# Design review: a minibinder against a Eubacteriales radical SAM protein

The target was a radical SAM protein from Eubacteriales.

Target sequence: MMITYEVGENLYINTTNRCSNACEFCIRTRQEGYGTANSLWLKEEPTKEEILEDILKRDLEKYPELVFCGFGEPFYRIDDILWVVKKLKETKLVTVRINTNGLGDLILGYRVSPKLEGIIDIVSISLNASNAKDYDAICHPEFGEQSFEAMLTFAKTAKEYVPLVIFSVVDVIGTEEIEACRRIAKDCGVEFRIRDEL

Starting binder sequence: GMTEREIVMAMQRMAAALLRQMTKAREYASREAVIRNMKQAAAEYAADLKREHGLNPAKSRLVDQLVPLAIRFLGKLIFRGQ

Here is the predicted structure of the unmutated complex.
């Protein structure tokens, strides 16, 4: 069971296996591990105190970013994550990113972005499609076709509270879809990133 | 004066403000200008913090250690993908 693991120059934090999507390109369906972790499947969800303790075992000055990610959707654990990050920022200079499917408002049943203010520095949202129909077909969100619009609304709202908001796409979606997604990011006023499939 | 905890939290607020400001500045300024402005703003903030709170030498050294760390992190984040 790996709470923290290294990917590239960053430290990644794995908090839950829970997810609202079953994406066709998801790392969790293709391999068990990532970075320095042999497996990202948690046997049990760690407590917020266990998460904090494991992060603090690391030399945090090494990492430009601490990234909440893993196989699950971090927003299922957002209150615990916010607690951990607030504790860290009391004694450590850290920059914190959450990698998310962008459906936190639907998962939680309220607008979550105001809670991120002053705590989370970067929100990276997996866009991966340029319309609701294609998004539903690729990501299989449990909330159905309303998911795409909710994700876009989350991005627009989050940028009012979080210093940097990013739409991310995997390069395998193809050139035309990448450019359509780039236009969506521009229209939402958020940054755009293309990344390799994993 | 400020405690070490308060100094760290102030540097966190500086870093968050610079991340927001300099990411926007990329739309209008060269990479070199953004980097220069970021370094200058961080240095000014650090100098003001030391002066306004009368930091002793140990706390001033903590500020001086955190400034280059913040600049290194922000530089990697603002220009990732360039």
């Amino acid at each position: 069971m790996m709470i923290t693991y290294e990917v590239g120059e960053n430290l990644y934090i794995n908090t839950t296996n829970r997810c609202s999507n079953a994406c066709e390109f998801c790392i969790r369906t293709r391999q068990e591990g990532y970075g320095t972790a042999n497996s990202l499947w948690l046997k049990e969800e760690p407590t917020k105190e266990e998460i904090l303790e494991d992060i603090l075992k690391r030399d945090l000055e090494k990492y430009p970013e601490l990234v909440f990610c893993g196989f699950g959707e971090p927003f299922y654990r957002i209150d615990d994550i916010l607690w951990v990050v607030k504790k860290l920022k009391e004694t450590k200079l850290v920059t914190v990113r959450i990698n998310t499917n962008g459906l936190g408002d639907l998962i939680l049943g309220y607008r979550v972005s105001p809670k991120l203010e002053g705590i989370i520095d970067i929100v990276s949202i997996s866009l991966n499609a340029s319309n609701a129909k294609d998004y539903d077909a690729i990501c299989h969100p449990e909330f159905g076709e309303q998911s795409f619009e909710a994700m876009l609304t989350f991005a627009k709202t989050a940028k009012e509270y979080v210093p940097l908001v990013i739409f991310s796409v995997v390069d395998v979606i193809g050139t035309e879809e990448i450019e359509a997604c780039r236009r969506i990011a521009k229209d939402c006023g958020v940054e755009f990133r293309i990344r390799d499939e994993l | 004066g400020m405690t070490e905890r308060e100094i760290v939290m102030a540097m966190q607020r500086m870093a968050a403000a610079l991340l927001r400001q300099m990411t926007k500045a990329r739309e209008y300024a060269s990479r070199e200008a953004v980097i220069r402005n970021m370094k200058q703003a961080a240095a000014e903030y650090a100098a003001d913090l030391k002066r306004e709170h009368g930091l002793n030498p140990a706390k001033s050294r903590l500020v001086d250690q955190l400034v280059p760390l913040a600049i290194r992190f922000l530089g990697k984040l603002i220009f990732r993908g360039q």

Every structure and outcome described here was computed, and none rests on a binding measurement.

## Step 1: Val8Glu

Put simply, Val8Glu was predicted to make the binder stick far less tightly than the starting design, which served as the baseline. Val8, in helix 1, had rested against target Glu90, Thr91 and Lys92, whereas the variant could not be placed reliably on the target. A carboxylate here probably paid for shedding water and was repelled by Glu90.

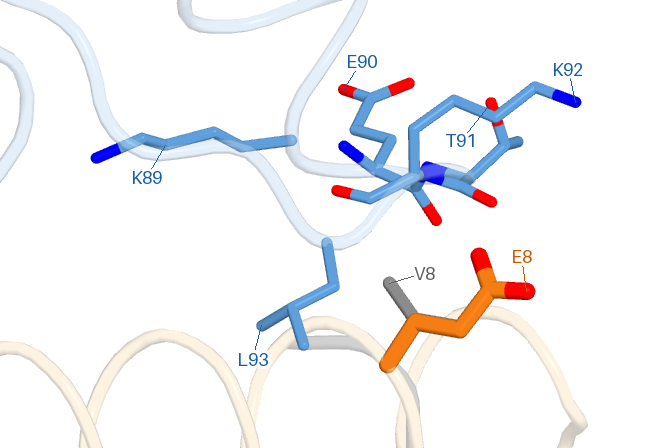
Val8Glu laid onto the baseline pose, with the old side chain in gray, the new one in orange and target Lys89 through Leu93 in blue. Only one of the repeated predictions is pictured each time, with dashes for its possible hydrogen bonds; the discussion ignores those that don't recur across predictions.

## Step 2: Arg20Glu/Leu69Asp

The predicted affinity of Arg20Glu/Leu69Asp came out behind the baseline. In helix 1, Glu20 still touched target Pro163, as arginine had. In helix 3, Asp69 gave up the leucine's contacts with target Glu61 and Leu93, and binder Arg72 lost its hydrogen bond to the Glu61 backbone. Replacing a hydrophobic side chain with an acid beside Glu61 was a plausible cause, though neither substitution was tested alone.

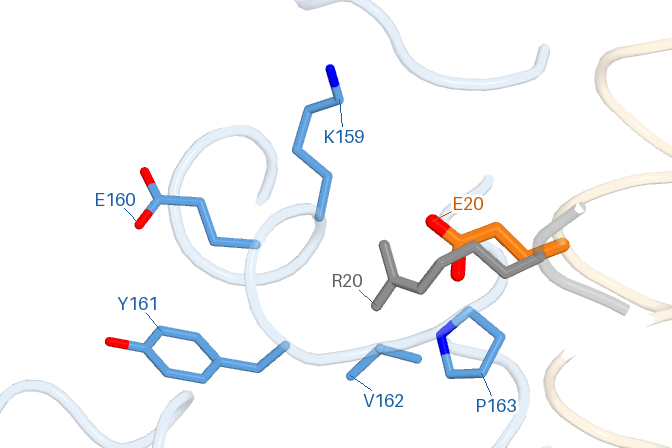
Arg20Glu beside target Lys159 through Pro163.

## Step 3: Lys76Leu

Carrying Lys76Leu, the binder formed a far weaker modelled interaction than the baseline. Lys76, in helix 3, had lain against target Pro64 and made a salt bridge with target Glu9. With leucine, no dependable binding mode emerged, suggesting that hydrocarbon alone could not replace the charge pair.

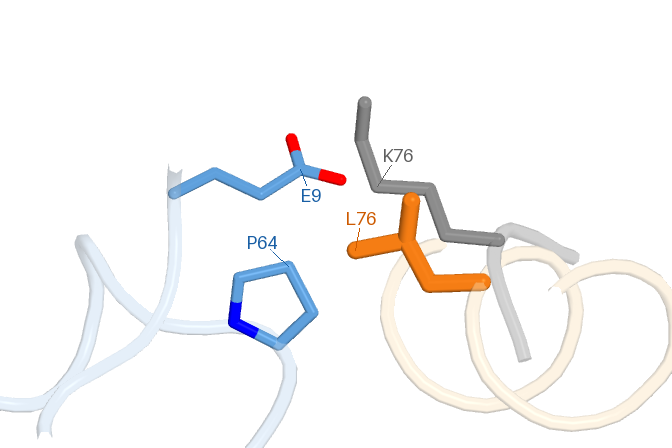
Lys76Leu laid onto the baseline pose near target Glu9 and Pro64.

## Step 4: Val8Glu/Arg20Lys

Next to the baseline, Val8Glu/Arg20Lys was predicted to bind far worse. Val8 had met target Glu90 through Lys92, and Arg20 target Pro163, but the variant's position was too uncertain to assign contacts. Val8Glu alone had done similar damage, so the result said little about lysine at binder position 20.

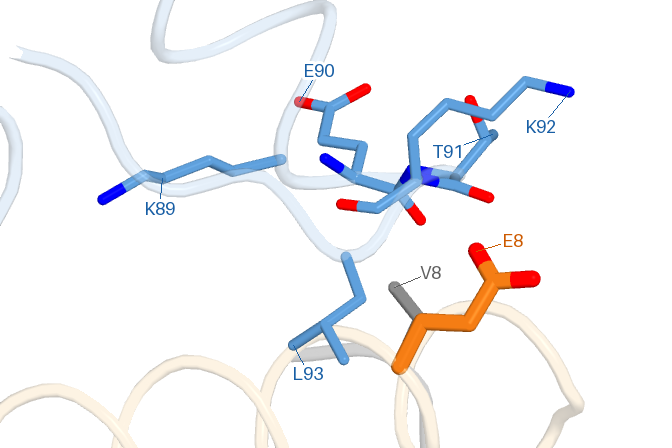
Val8Glu from the double variant, laid onto the baseline pose beside target Lys89 through Leu93.

## Step 5: Ala15Pro

Against the target, Ala15Pro performed far worse than the baseline in the predictions. Ala15 had only grazed target Leu93, yet the variant yielded no trustworthy complex. Proline lacks the backbone amide hydrogen that a helix needs, so it probably distorted helix 1, which held interface residues on both sides of this position.

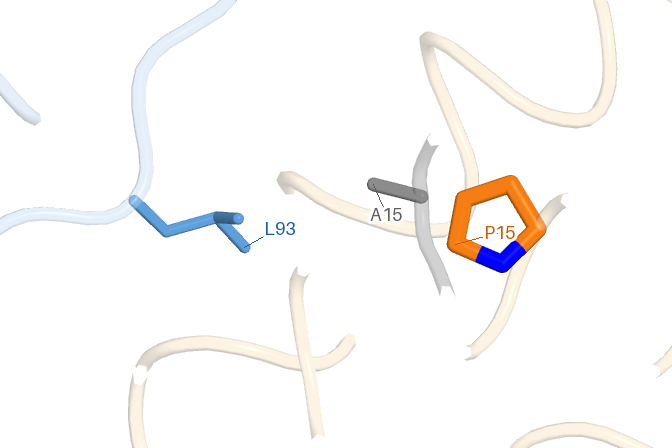
Ala15Pro next to target Leu93.

## Step 6: Arg20Tyr

In short, Arg20Tyr was expected to make the binder hold the target far less tightly. Arg20 had leaned on target Pro163, and the tyrosine variant found no well-defined placement. A rigid ring may have fitted this target loop less well than a flexible chain, but the original contact did not explain so large a loss.

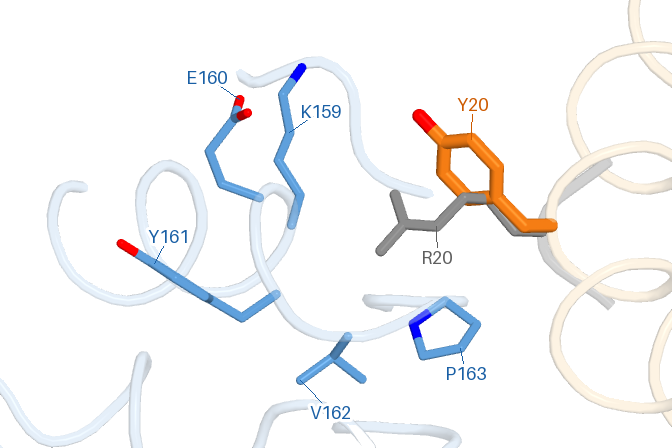
Arg20Tyr laid onto the baseline pose beside target Lys159 through Pro163.

## Step 7: Arg5Tyr

Set against the baseline, the computed affinity of Arg5Tyr fell far behind. Arg5, near the start of helix 1, had lain along target Glu90 and formed a salt bridge with it. The variant could not be positioned with confidence, probably because neutral tyrosine could not supply that attraction.

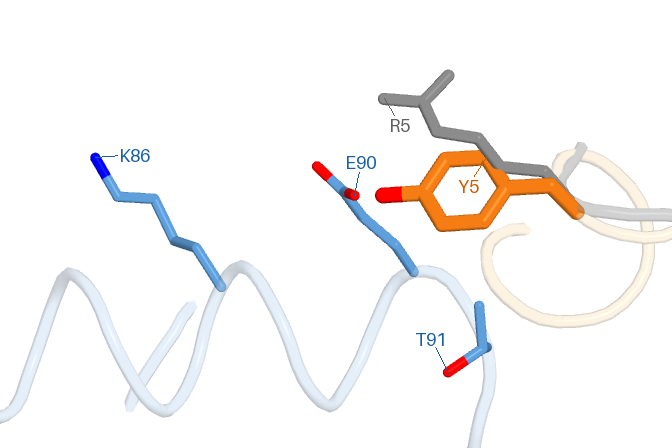
Arg5Tyr laid onto the baseline pose near target Lys86, Glu90 and Thr91.

## Step 8: Leu19Gln

With Leu19Gln, the predicted interaction was far weaker than that of the baseline. Leu19, in helix 1, had nestled among target Asp121, Ile122, Pro163 and Leu164, while the variant had no reliable bound arrangement. This largely nonpolar patch probably offered an amide too little in exchange for the water it would lose.

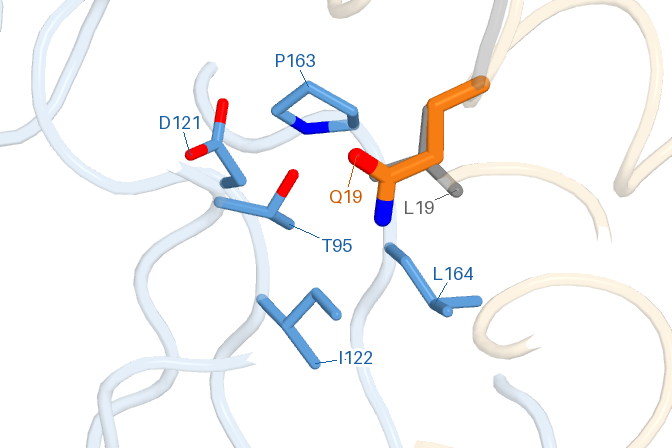
Leu19Gln laid onto the baseline pose among target Thr95, Asp121, Ile122, Pro163 and Leu164.

## Step 9: Arg80Val

Compared with the baseline, Arg80Val was predicted to bind far better. Arg80, in the loop after helix 3, had formed a salt bridge with target Glu65, but it also sat close to the positive charges of target Arg97 and Arg193. Val80 merely brushed Arg193, so relief from repulsion seemed to outweigh the lost salt bridge.

Elsewhere, binder Arg20 gained a hydrogen bond to the backbone of target Tyr161, and binder Leu19 lost contact with target Ile122. This variant became the baseline.

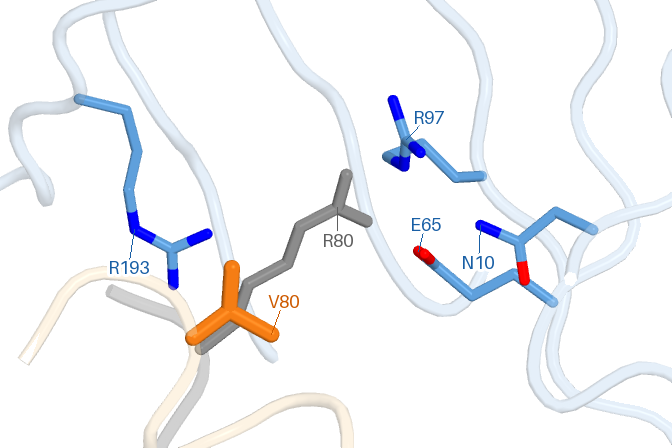
Arg80Val near target Asn10, Glu65, Arg97 and Arg193.

## Step 10: Phe73Arg

In the modelling, Phe73Arg performed about on par with the baseline. Phe73, in helix 3, had rested against target Glu61, Tyr63 and Pro64. Arginine kept the Pro64 contact and hydrogen-bonded to the backbones of target Leu60, Tyr63 and Leu93, while binder Arg20 and Arg72 lost their own bonds to the target backbone. Gains and losses apparently cancelled, and Phe73 was retained.

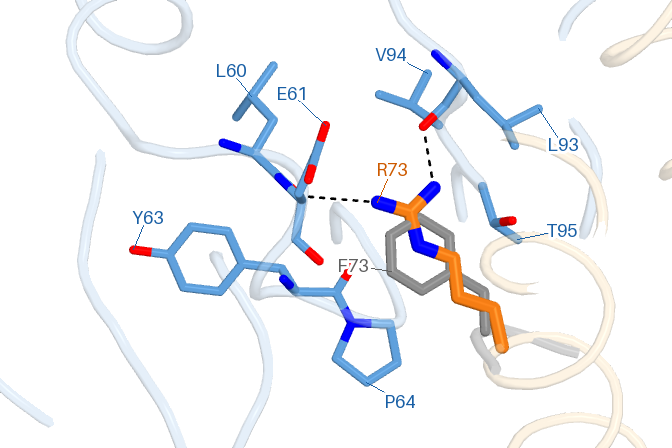
Phe73Arg among target Leu60, Glu61, Tyr63, Pro64 and Leu93.

## Step 11: Arg20Tyr/Lys76Asn

Simply stated, Arg20Tyr/Lys76Asn made the predicted grip far looser. The substitutions removed the arginine that met target Tyr161 and Pro163 and the lysine that paired with target Glu9, and no credible complex resulted. Changes at each position had already been costly alone, so either could have been responsible.

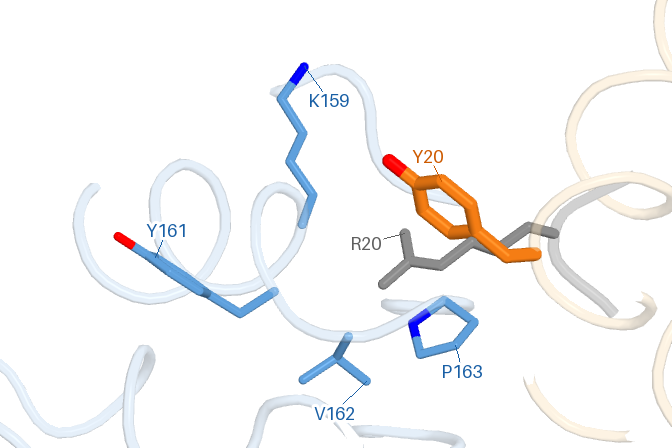
Arg20Tyr near target Lys159, Tyr161, Val162 and Pro163.

## Step 12: Ala15Ser/Ala70Glu

The modelled affinity of Ala15Ser/Ala70Glu came out far behind the baseline. Ala15 in helix 1 and Ala70 in helix 3 had each made glancing contact with target Leu93, and the variant's placement was unresolved. Polar groups may have been unwelcome beside that leucine, or serine may have weakened its helix. The two substitutions' effects could not be separated.

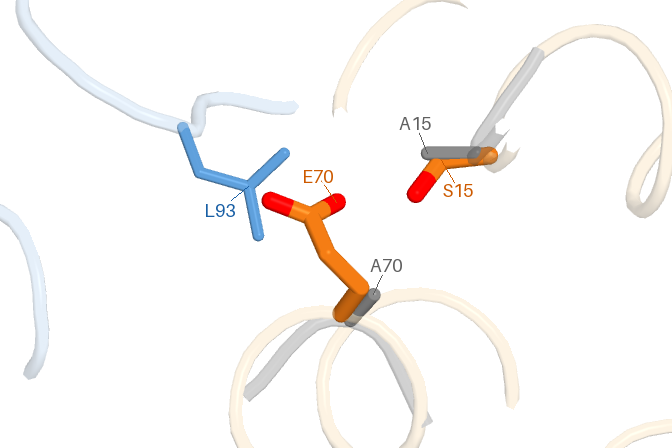
Ala15Ser/Ala70Glu laid onto the baseline pose near target Leu93.

## Step 13: Arg20Lys/Leu77Ile

Carrying Arg20Lys/Leu77Ile, the binder formed a far stronger predicted interaction than the baseline. Lys20 stayed against target Pro163 without the hydrogen bond to target Tyr161. In helix 3, Ile77 kept the leucine's contacts with target Glu65 and Thr95 but exchanged target Ile122 for Pro64, while binder Leu19 regained Ile122.

Isoleucine branches closer to the backbone and may have let the two helices share this surface better, although neither substitution could be credited alone. Both joined Arg80Val in the baseline.

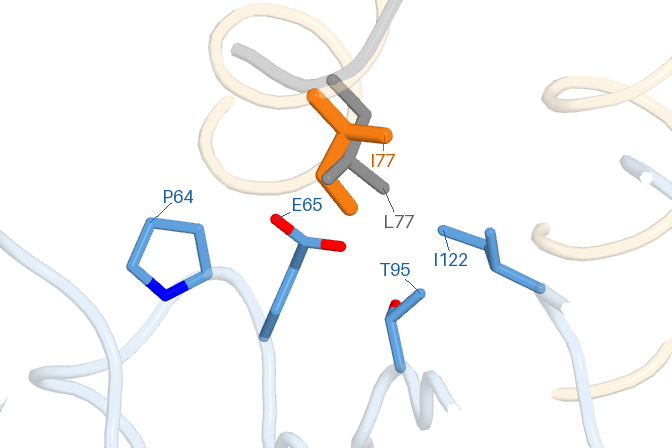
Leu77Ile among target Pro64, Glu65, Thr95 and Ile122.

## Step 14: Ala70Arg

Beside the baseline, Ala70Arg was computed to bind worse. Where alanine had scarcely reached target Leu93, arginine lay against Leu93 and Val94 and hydrogen-bonded to target Thr95 and the backbones of Pro64 and Leu93.

However, binder Val8 lost target Glu90, binder Thr23 lost target Glu191, and binder Arg26 came near the like charge of target Arg193. Accommodating the long side chain may have shifted the binder at a cost greater than the new bonds repaid.

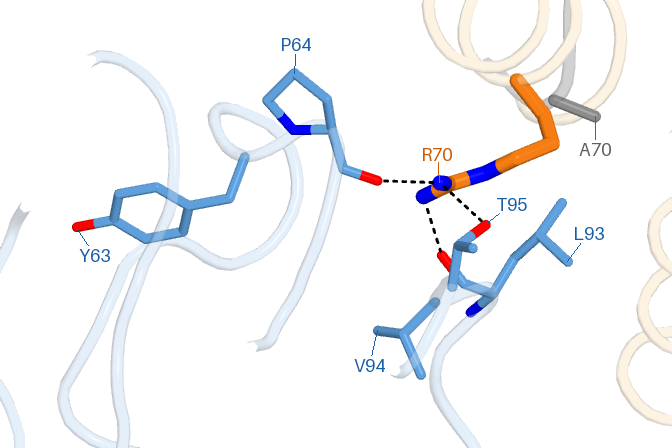
Ala70Arg among target Tyr63, Pro64, Leu93, Val94 and Thr95.

## Step 15: Leu19Phe/Phe73Ile

Against the target, Leu19Phe/Phe73Ile was predicted to perform far worse than the baseline. Phe19 kept target Asp121, Ile122 and Leu164 and added Pro163, which binder Lys20 no longer touched. Ile73 held only target Pro64, losing Glu61 and Tyr63. Crowding at binder position 19 and insufficient reach at position 73 were both plausible, but neither was tested separately.

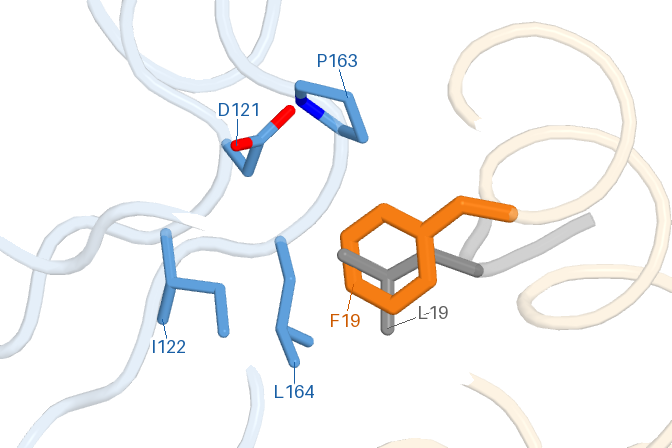
Leu19Phe among target Asp121, Ile122, Pro163 and Leu164.

## Step 16: Gln12Asn

Put simply, Gln12Asn was predicted to make the binder stick more tightly. Gln12, in helix 1, had touched target Lys89 and Leu93 and hydrogen-bonded to the backbone of target Lys92. Asparagine preserved these contacts and added bonds to the backbones of target Lys89 and Val94, although binder Thr23 lost target Glu191. Being one methylene shorter probably aligned the amide better with the target's main chain. The substitution was carried forward.

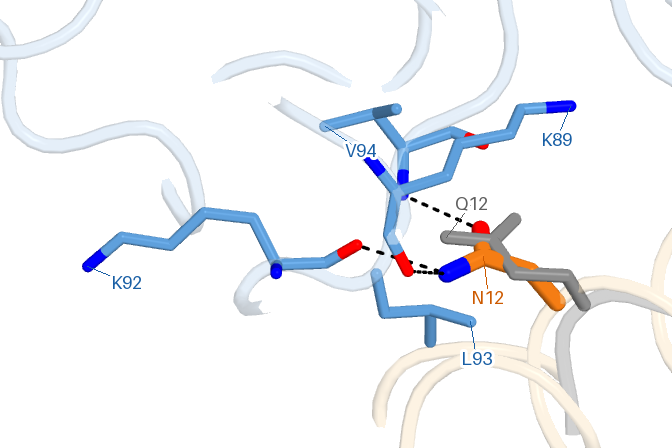
Gln12Asn beside target Lys89, Lys92, Leu93 and Val94.

## The resulting design

The best design in the series carried Gln12Asn/Arg20Lys/Leu77Ile/Arg80Val. It was predicted to bind far better than the start, with a confidently modelled interface.

Final sequence: GMTEREIVMAMNRMAAALLKQMTKAREYASREAVIRNMKQAAAEYAADLKREHGLNPAKSRLVDQLVPLAIRFLGKIIFVGQ

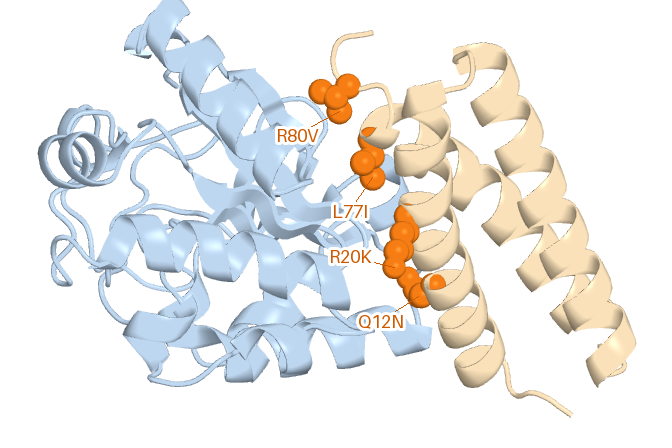
The final complex, with the target in pale blue, the binder in pale orange and the side chains of Gln12Asn/Arg20Lys/Leu77Ile/Arg80Val as orange spheres.

## What the predictions favored

The predictions favored nonpolar contacts from helices 1 and 3. Binder Val8 met target Glu90 through Lys92, Leu19 covered the target patch around Ile122 and Leu164, Leu69 lay on target Glu61 and Leu93, and Ile77 met target Pro64, Glu65 and Thr95. Binder position 73 accepted either phenylalanine or arginine, both able to reach beyond target Pro64. Position 20 suited a flexible lysine or arginine, with Lys20 and Ile77 favored as a pair.

Polar groups did best with a well-placed partner. The short amide of binder Asn12 engaged the target backbone between Lys89 and Val94, while the positive charges of binder Arg5 and Lys76 paired with target Glu90 and Glu9. Binder Arg26 paired with target Glu191 but was never varied. At binder position 80, near target Arg97 and Arg193, small neutral valine was preferred to another positive charge.

On the binder, the predictions argued against an acid at position 8, a polar amide at 19, tyrosine at 5 or 20, loss of the charge at 76 and proline at 15. Paired substitutions also cast doubt on an acid at 69 and a shorter side chain at 73. Positions 15 and 70, both beside target Leu93, fared best as alanine, even though arginine at 70 offered additional hydrogen bonds.